# Substitutions in a nanobody against a RelE/ParE family toxin

The starting design was a 122-residue nanobody (VHH) that could not be placed reliably on its target, a RelE/ParE family toxin from a type II toxin-antitoxin system. All structures and outcomes described here were predicted by computation, and none was measured experimentally.

Target sequence: MEYTIELTPLAIQLLTKIKDQREQKTLVKRVEQLKQEPEKQGKALIVQLMGYRSVRAVGQRYRIVYRVDQEKIVVIVVGVGIRKEGDQKDIYEILSKEID

Starting design: QWQLVESGGGLVQAGGSLRLSCTASGFTVSDYNQGWYRQTAGNEREWVAFINVDGSTTYADSVKGRFTISRDNAKNTVYLQMNSLKPEDTAVYYCATRFRTFTDPSSTLAYWGQGTPVTVSS

Structure prediction before any mutation:
């Protein structure tokens, strides 16, 4: 079963900000892998990001954050960014503020 | 808040023409690559045309010479002029916004409009 991938405006904006085109292309390829069994990849997030999942990308420094709609067979990618705990640039911090 | 609104679809006889419009709000269309895709029931979305940030255009082989993509920056709108329509062009047509370095036409990673149905009768 192959899922359709949709990007939110925030996800597109975050991808556009990635200046290194090789990293950006690698991230895009990782997102495309979510077409297959997206609920079996990565880890489920908790607390403010409950209902979302994340996978690691680009040397494990990046995260792709998404949710799965099994009824519509759609993956909604809500964010792409670095994981740097305690930093305002951290993707989980950015998303927690945007989702609230 | 980003929005893409497609219009101009409908029923047309083979050999006829339609002009599809995709009007954006919340962002400037000329900052991103814009495209048209189409989809028939039970199939994946098929790329039709792109217009890139620099204004260059590319087309799927099946529509070359018949379809023209263009952009009106003053109206923040992308058009698809479809001439010499065939029954095989029957599909739901989707407008898509992609970031500027994303050039693979087979990829469906984009921000999508709602789609506008086109039916070409024989």
């Amino acid at each position: 079963m192959e899922y359709t991938i949709e990007l939110t405006p925030l996800a597109i904006q975050l991808l556009t900000k990635i200046k290194d085109q090789r990293e950006q292309k690698t991230l895009v390829k990782r997102v495309e892998q979510l077409k297959q069994e997206p609920e079996k990849q990565g880890k489920a997030l908790i607390v403010q990001l409950m209902g979302y999942r994340s996978v690691r990308a680009v040397g494990q420094r990046y995260r792709i954050v998404y949710r799965v709609d099994q009824e519509k067979i759609v993956v909604i990618v809500v964010g792409v960014g670095i994981r740097k705990e305690g930093d305002q640039k951290d993707i989980y911090e950015i998303l927690s503020k945007e989702i609230d | 808040q980003w929005q893409l609104v497609e219009s101009g679809g409908g029923l047309v006889q083979a050999g006829g023409s339609l002009r599809l419009s995709c009007t954006a709000s919340g962002f400037t269309v000329s900052d991103y690559n814009q495209g048209w895709y189409r989809q028939t029931a039970g199939n994946e979305r098929e790329w039709v045309a792109f217009i890139n940030v620099d204004g260059s255009t590319t087309y799927a082989d099946s529509v070359k010479g018949r379809f023209t993509i263009s952009r009106d920056n003053a109206k923040n709108t992308v058009y698809l002029q479809m001439n010499s329509l065939k029954p095989e062009d029957t599909a739901v047509y989707y407008c898509a916004t992609r970031f500027r370095t994303f050039t693979d036409p087979s990829s469906t990673l984009a921000y999508w409009g709602q789609g506008t149905p086109v039916t070409v009768s024989s």

Residues are numbered sequentially along each chain, not by an antibody convention. Each variant was made from and compared with the incumbent, the best design at that point.

## The start of CDR3

Trial 1 introduced F99S, and predicted affinity increased relative to the starting design. The binder now adopted a defined pose, with Ser99 hydrogen-bonded to Thr16 on a target helix. The phenyl ring may have been too bulky to let the loop settle there. This variant became the incumbent.

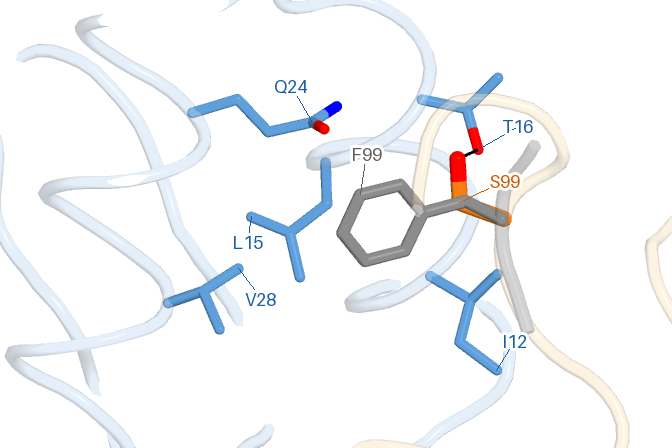
F99S is shown with the old side chain in gray, the new one in orange, and target Ile12, Leu15, Thr16, Gln24 and Val28 in blue. The close-ups each come from a single predicted structure, whose polar contacts are dashed; the discussion ignores those that don't recur across predictions.

## CDR1 and the body of CDR3

Trial 2 combined Q34M and S107I, which appeared in the model to leave the binder far worse at binding. Binder Gln34 had made no consistent target contact, whereas Ser107 had hydrogen-bonded to target Glu32. An isoleucine side chain cannot form that bond, but the pose became uncertain and neither substitution could be singled out.

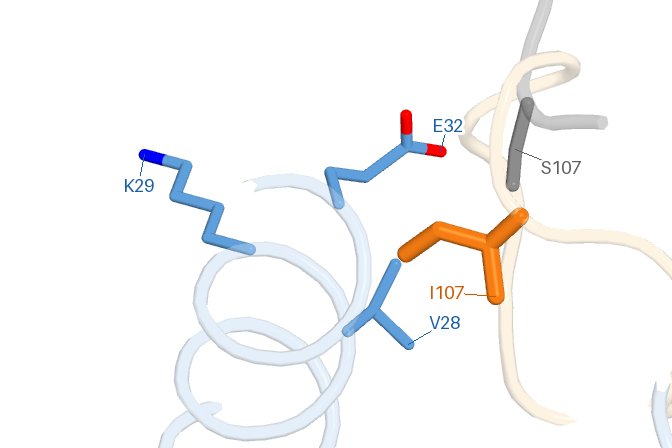
S107I is overlaid on the earlier design's pose, beside target Val28, Lys29 and Glu32.

In trial 3, the variant with T101L and A110M was predicted to bind far less strongly than the incumbent. Binder Thr101 had hydrogen-bonded to target Gln24, and Ala110 had shared a main-chain hydrogen bond with Leu7 in a target strand. With both side chains enlarged, no reliable placement remained.

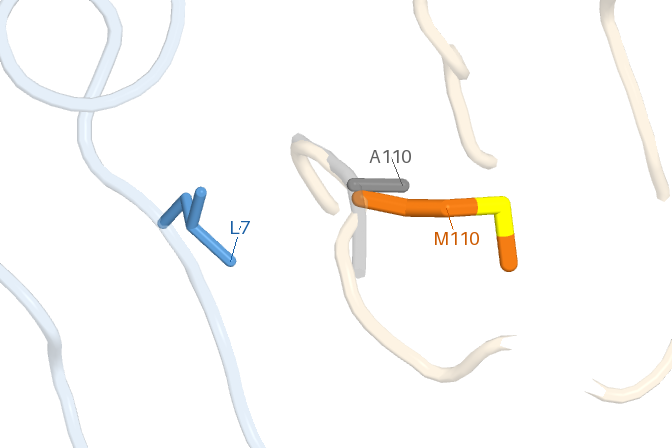
A110M is shown with target Leu7.

Trial 4 paired T108W with Y111M, a large loss for predicted binding. Binder Thr108 had hydrogen-bonded to target Lys35, and Tyr111 had rested against target Pro9. Replacing either the small hydroxyl-bearing residue or the flat ring could have caused the poorly defined pose that followed.

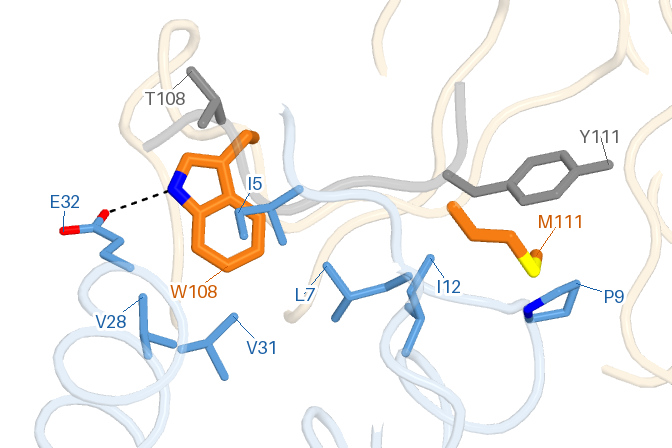
T108W and Y111M are shown with target Ile5, Leu7, Pro9, Ile12, Val28, Val31 and Glu32.

In trial 5, A110H and Y111I together sharply lowered computed affinity. They altered the adjoining binder residues that had met target Leu7 and Pro9, and the binder no longer settled in a clear position. Added bulk and loss of the tyrosine ring were both plausible causes.

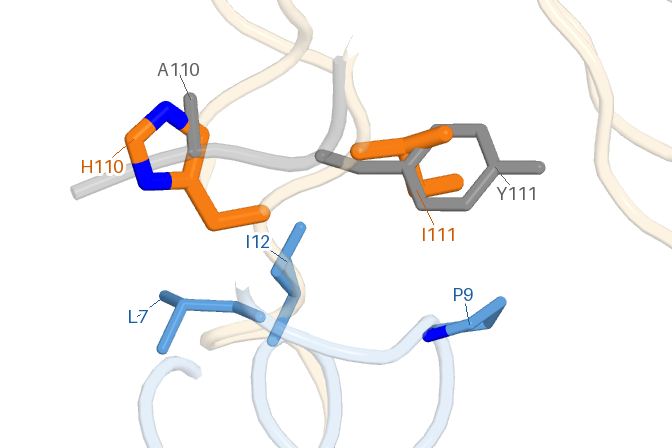
A110H and Y111I are overlaid on the earlier design's pose, beside target Leu7, Pro9 and Ile12.

Trial 6 tested T101L alone, which rendered the binder less potent in the prediction. Leu101 lay against target Thr16 and Gln24, but this packing apparently did not replace what the smaller, hydrogen-bonding threonine had offered. The loss was milder than in trial 3, suggesting that A110M had contributed there.

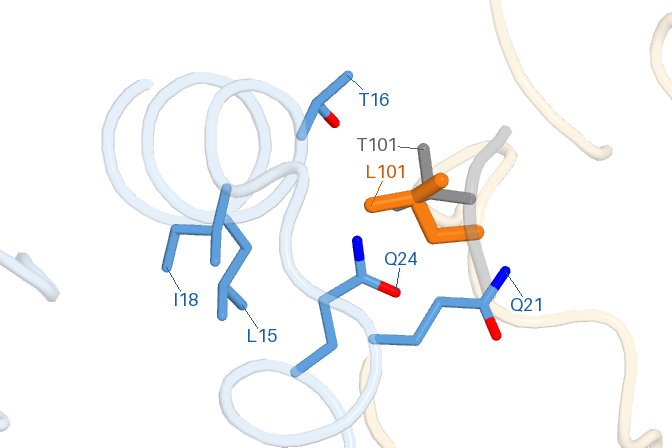
T101L is shown with target Leu15, Thr16, Ile18, Gln21 and Gln24.

## The helical face around target Pro9 and Ile12

Following Y111L in trial 7, predicted affinity decreased steeply. The pose in which binder Tyr111 met target Pro9 gave way to an uncertain one. Aromatic rings often stack well on proline, and a branched aliphatic side chain may have been a poor substitute.

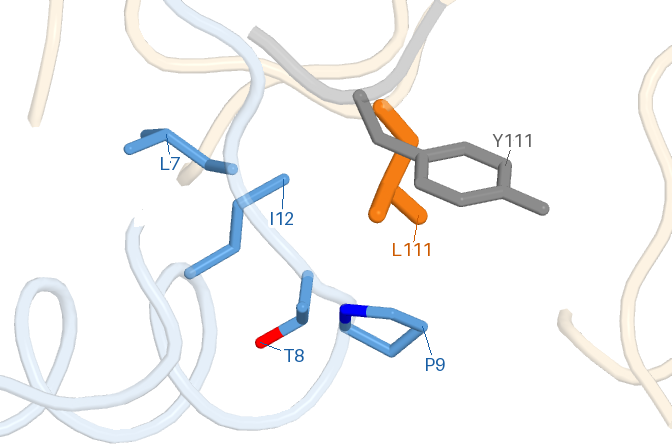
Y111L is overlaid on the earlier design's pose, beside target Leu7, Thr8, Pro9 and Ile12.

In trial 8, Y32M in CDR1 appeared to leave the modelled binder worse at binding. Tyr32 had packed against target Ile12, whereas Met32 only grazed it. The flexible chain probably covered this hydrophobic residue less well than the ring had.

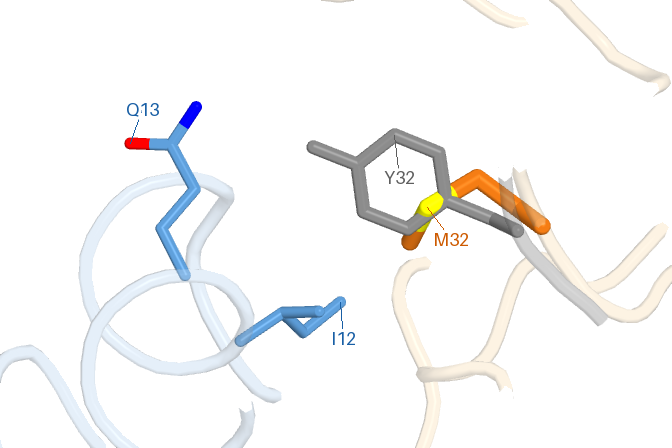
Y32M is shown with target Ile12 and Gln13.

The Y32V variant of trial 9 was predicted to bind much less strongly than the incumbent, which still carried Tyr32. No dependable pose emerged. Valine is shorter than methionine and may have been unable to reach target Ile12.

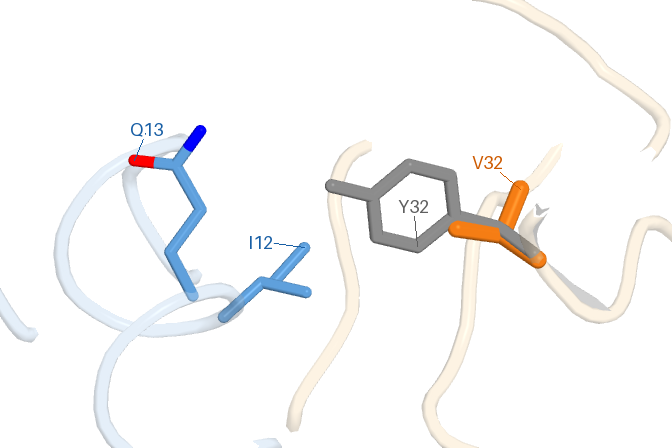
Y32V is overlaid on the earlier design's pose, beside target Ile12 and Gln13.

In trial 10, Y111S was a loss for predicted binding. Serine offered no ring to set against target Pro9, and the placement was again uncertain. The contacts did not explain why it cost less than leucine.

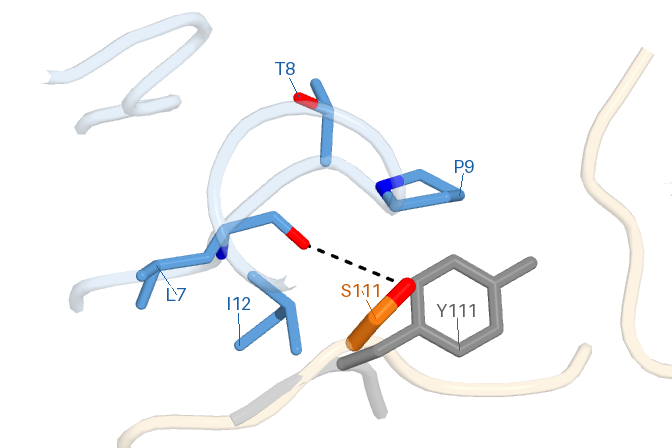
Y111S is shown with target Leu7, Thr8, Pro9 and Ile12.

## CDR3 along the target strand and helices

In trial 11, A110Y greatly lowered computed affinity. Binder Ala110 had bonded to target Leu7 through its backbone, yet changing the side chain left no clear pose. Such close approach of the main chains may leave little room for bulk, consistent with the paired variants carrying methionine or histidine here.

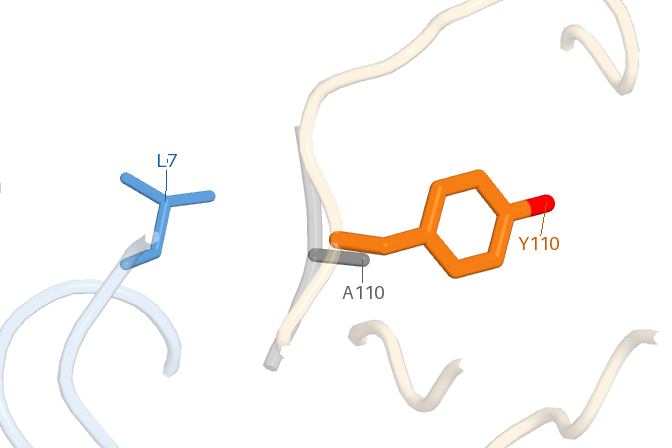
A110Y is shown with target Leu7.

In trial 12, T101S rendered the binder less potent in the model. Ser101 kept the hydrogen bond to target Gln24, but binder Phe102 lost its packing against target Leu15. A hydroxyl alone thus seemed insufficient, and threonine's branched shape may have helped position the neighbouring ring.

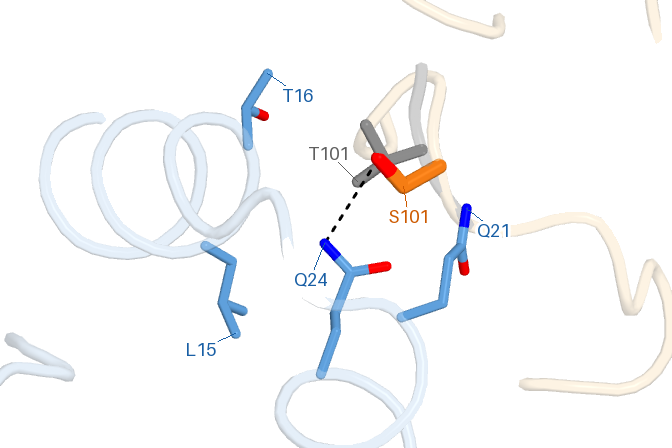
T101S is shown with target Leu15, Thr16, Gln21 and Gln24.

Following Y111F in trial 13, predicted affinity decreased. Phenylalanine retained the ring that had met target Pro9, but the pose still became unreliable. This suggested a role for the tyrosine hydroxyl, although the contacts showed no partner for it.

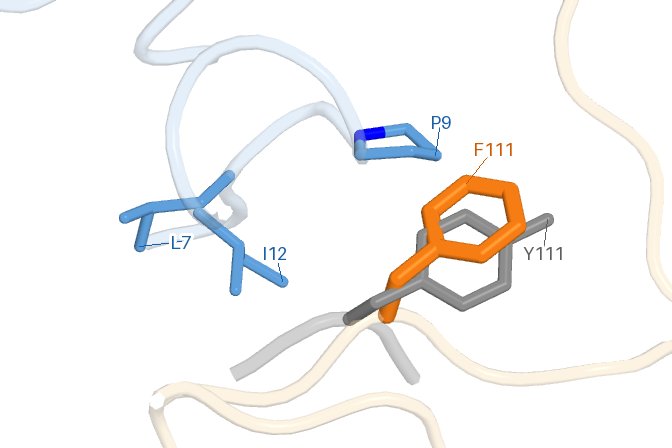
Y111F is shown with target Leu7, Pro9 and Ile12.

## CDR3 near target Thr16

In trial 14, R100P appeared in the model to leave the binder better at binding. Arg100 had only brushed target Thr16, whereas Pro100 packed against it, although binder Ser107 lost its hydrogen bond to target Glu32. Proline may have supplied a compact contact while stiffening the loop. The new incumbent carried F99S and R100P.

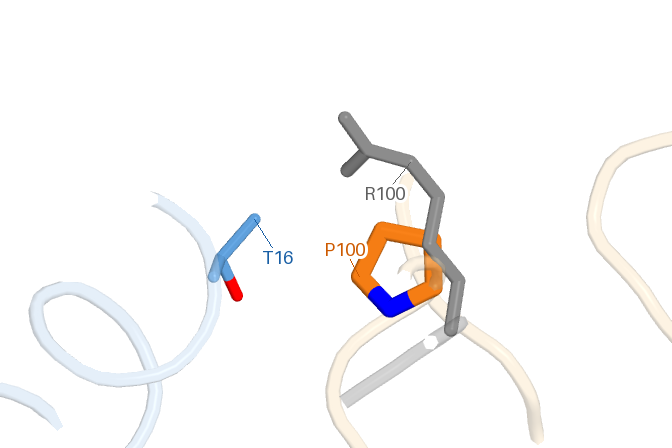
R100P is shown with target Thr16.

The R98P variant of trial 15 was expected to bind less strongly than this incumbent. Both Arg98 and Pro98 made only marginal contact with target Ile12. Binder Tyr32 gained packing against target Thr16, as did Pro100 against target Leu15 and Gln24. However, binder Ser99 lost its hydrogen bond to Thr16, and Phe102 lost its packing against target Gln24 and Val28, suggesting that this proline reshaped the loop unfavorably.

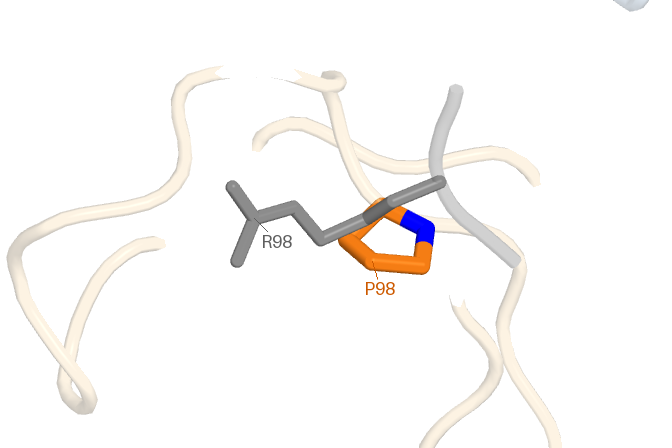
R98P is shown, with no target residue close enough to be drawn.

In trial 16, P100Y was a large loss for predicted binding. Tyr100 still lay against target Thr16, and binder Trp112 gained a hydrogen bond to the backbone of target Ile5, so the contacts did not explain the result. Loss of proline's backbone restraint was one possibility.

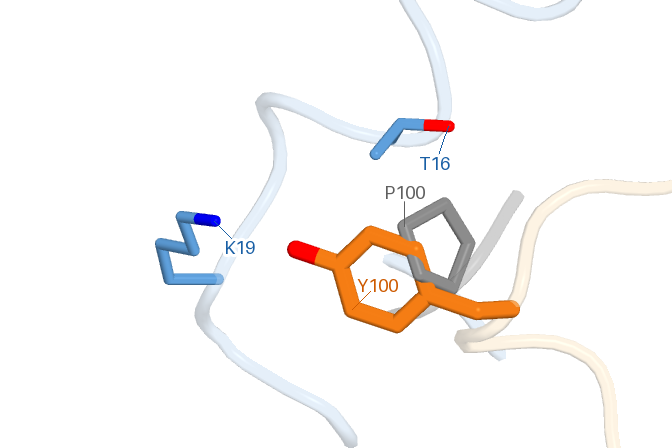
P100Y is shown with target Thr16 and Lys19.

## The surface around target Val28 and Leu15

In trial 17, S107I raised computed affinity and was carried forward. Ser107 no longer had a consistent partner, whereas Ile107 packed against the hydrophobic target Val28. In the binder framework, Glu44 gained contact with target Glu2, and Trp112 hydrogen-bonded to the backbone of target Ile5. The contrast with trial 2 could have reflected the absence of Q34M, or the presence of Pro100, with which the bond to target Glu32 was already gone.

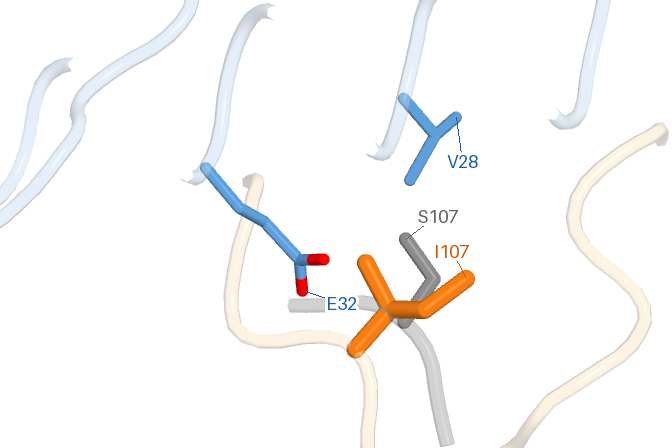
S107I is shown with target Val28 and Glu32.

In trial 18, L109P rendered the binder less potent in the prediction. Pro109 retained leucine's contacts with target Ile5, Leu7, Val31 and Glu32, but not Val28. Binder Thr108 gained a backbone hydrogen bond to target Glu32, while Thr101 lost packing against target Thr16. Proline probably spanned this largely hydrophobic patch less fully.

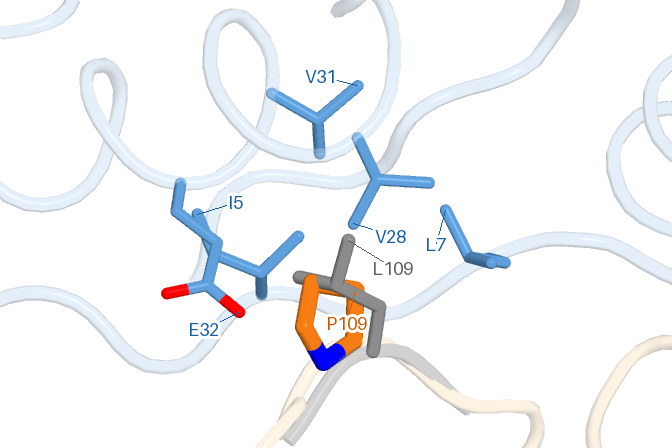
L109P is shown with target Ile5, Leu7, Val28, Val31 and Glu32.

Following S99A and I107N in trial 19, predicted affinity increased, and both were retained. Binder Ala99 packed against target Leu15 and Thr16 in place of serine's hydrogen bond, and Asn107 maintained contact with target Val28. Binder Thr101 lost a hydrogen bond to target Gln24, and Leu109 lost contact with target Ile5. A small nonpolar residue may have suited position 99, but neither substitution was tested alone.

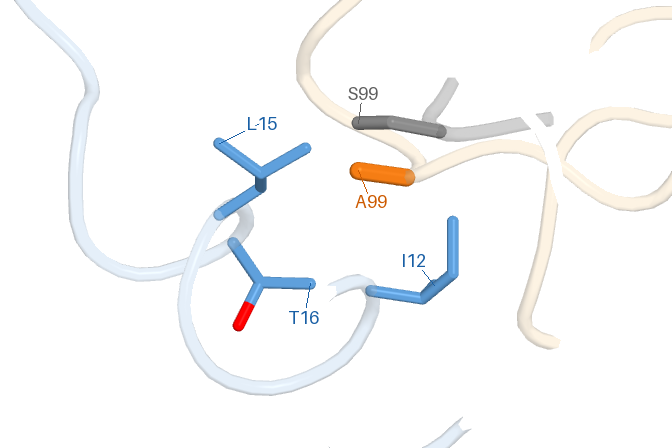
S99A is shown with target Ile12, Leu15 and Thr16.

## The interface as a whole

The trial 19 variant was the best overall. It differed from the start by F99A, R100P and S107N, had a confidently modelled interface, and was predicted to bind far better.

Final design: QWQLVESGGGLVQAGGSLRLSCTASGFTVSDYNQGWYRQTAGNEREWVAFINVDGSTTYADSVKGRFTISRDNAKNTVYLQMNSLKPEDTAVYYCATRAPTFTDPSNTLAYWGQGTPVTVSS

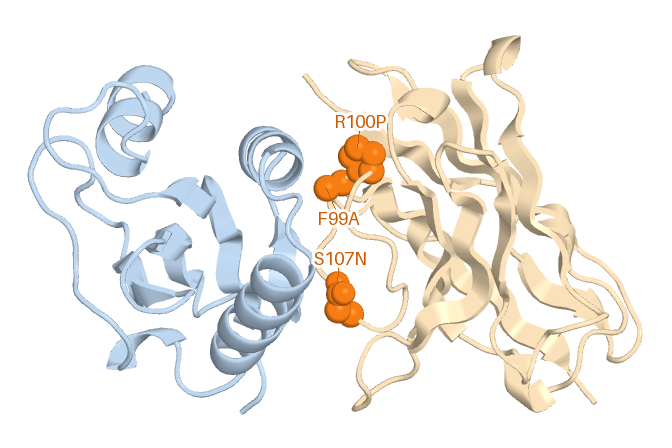
The final complex is shown with the target in pale blue, the binder in pale orange, and side chains that differ from the start as orange spheres.

CDR3 carried most of the interface. From the binder framework, Trp2 lay against target Pro9, Ile12 and Gln13, and Trp112 engaged target Ile5 and Glu6. Binder Glu44 formed a salt bridge with target Lys35, though it also sat near the like-charged target Glu2.

Against target Leu15, Thr16 and Gln24, the predictions favored a small residue at binder position 99, proline at 100 and threonine at 101, with the packing of Phe102 preserved. Around target Val28, they favored leucine at 109 and a side chain at 107 able to reach the valine, as both isoleucine and asparagine did. They also favored alanine at 110 for backbone pairing with target Leu7, and tyrosines at 111 and 32 against target Pro9 and Ile12, respectively. They disfavored bulky residues at binder positions 99, 100 and 110, proline at 98 or 109, and every tested replacement of Tyr32, Thr101 or Tyr111.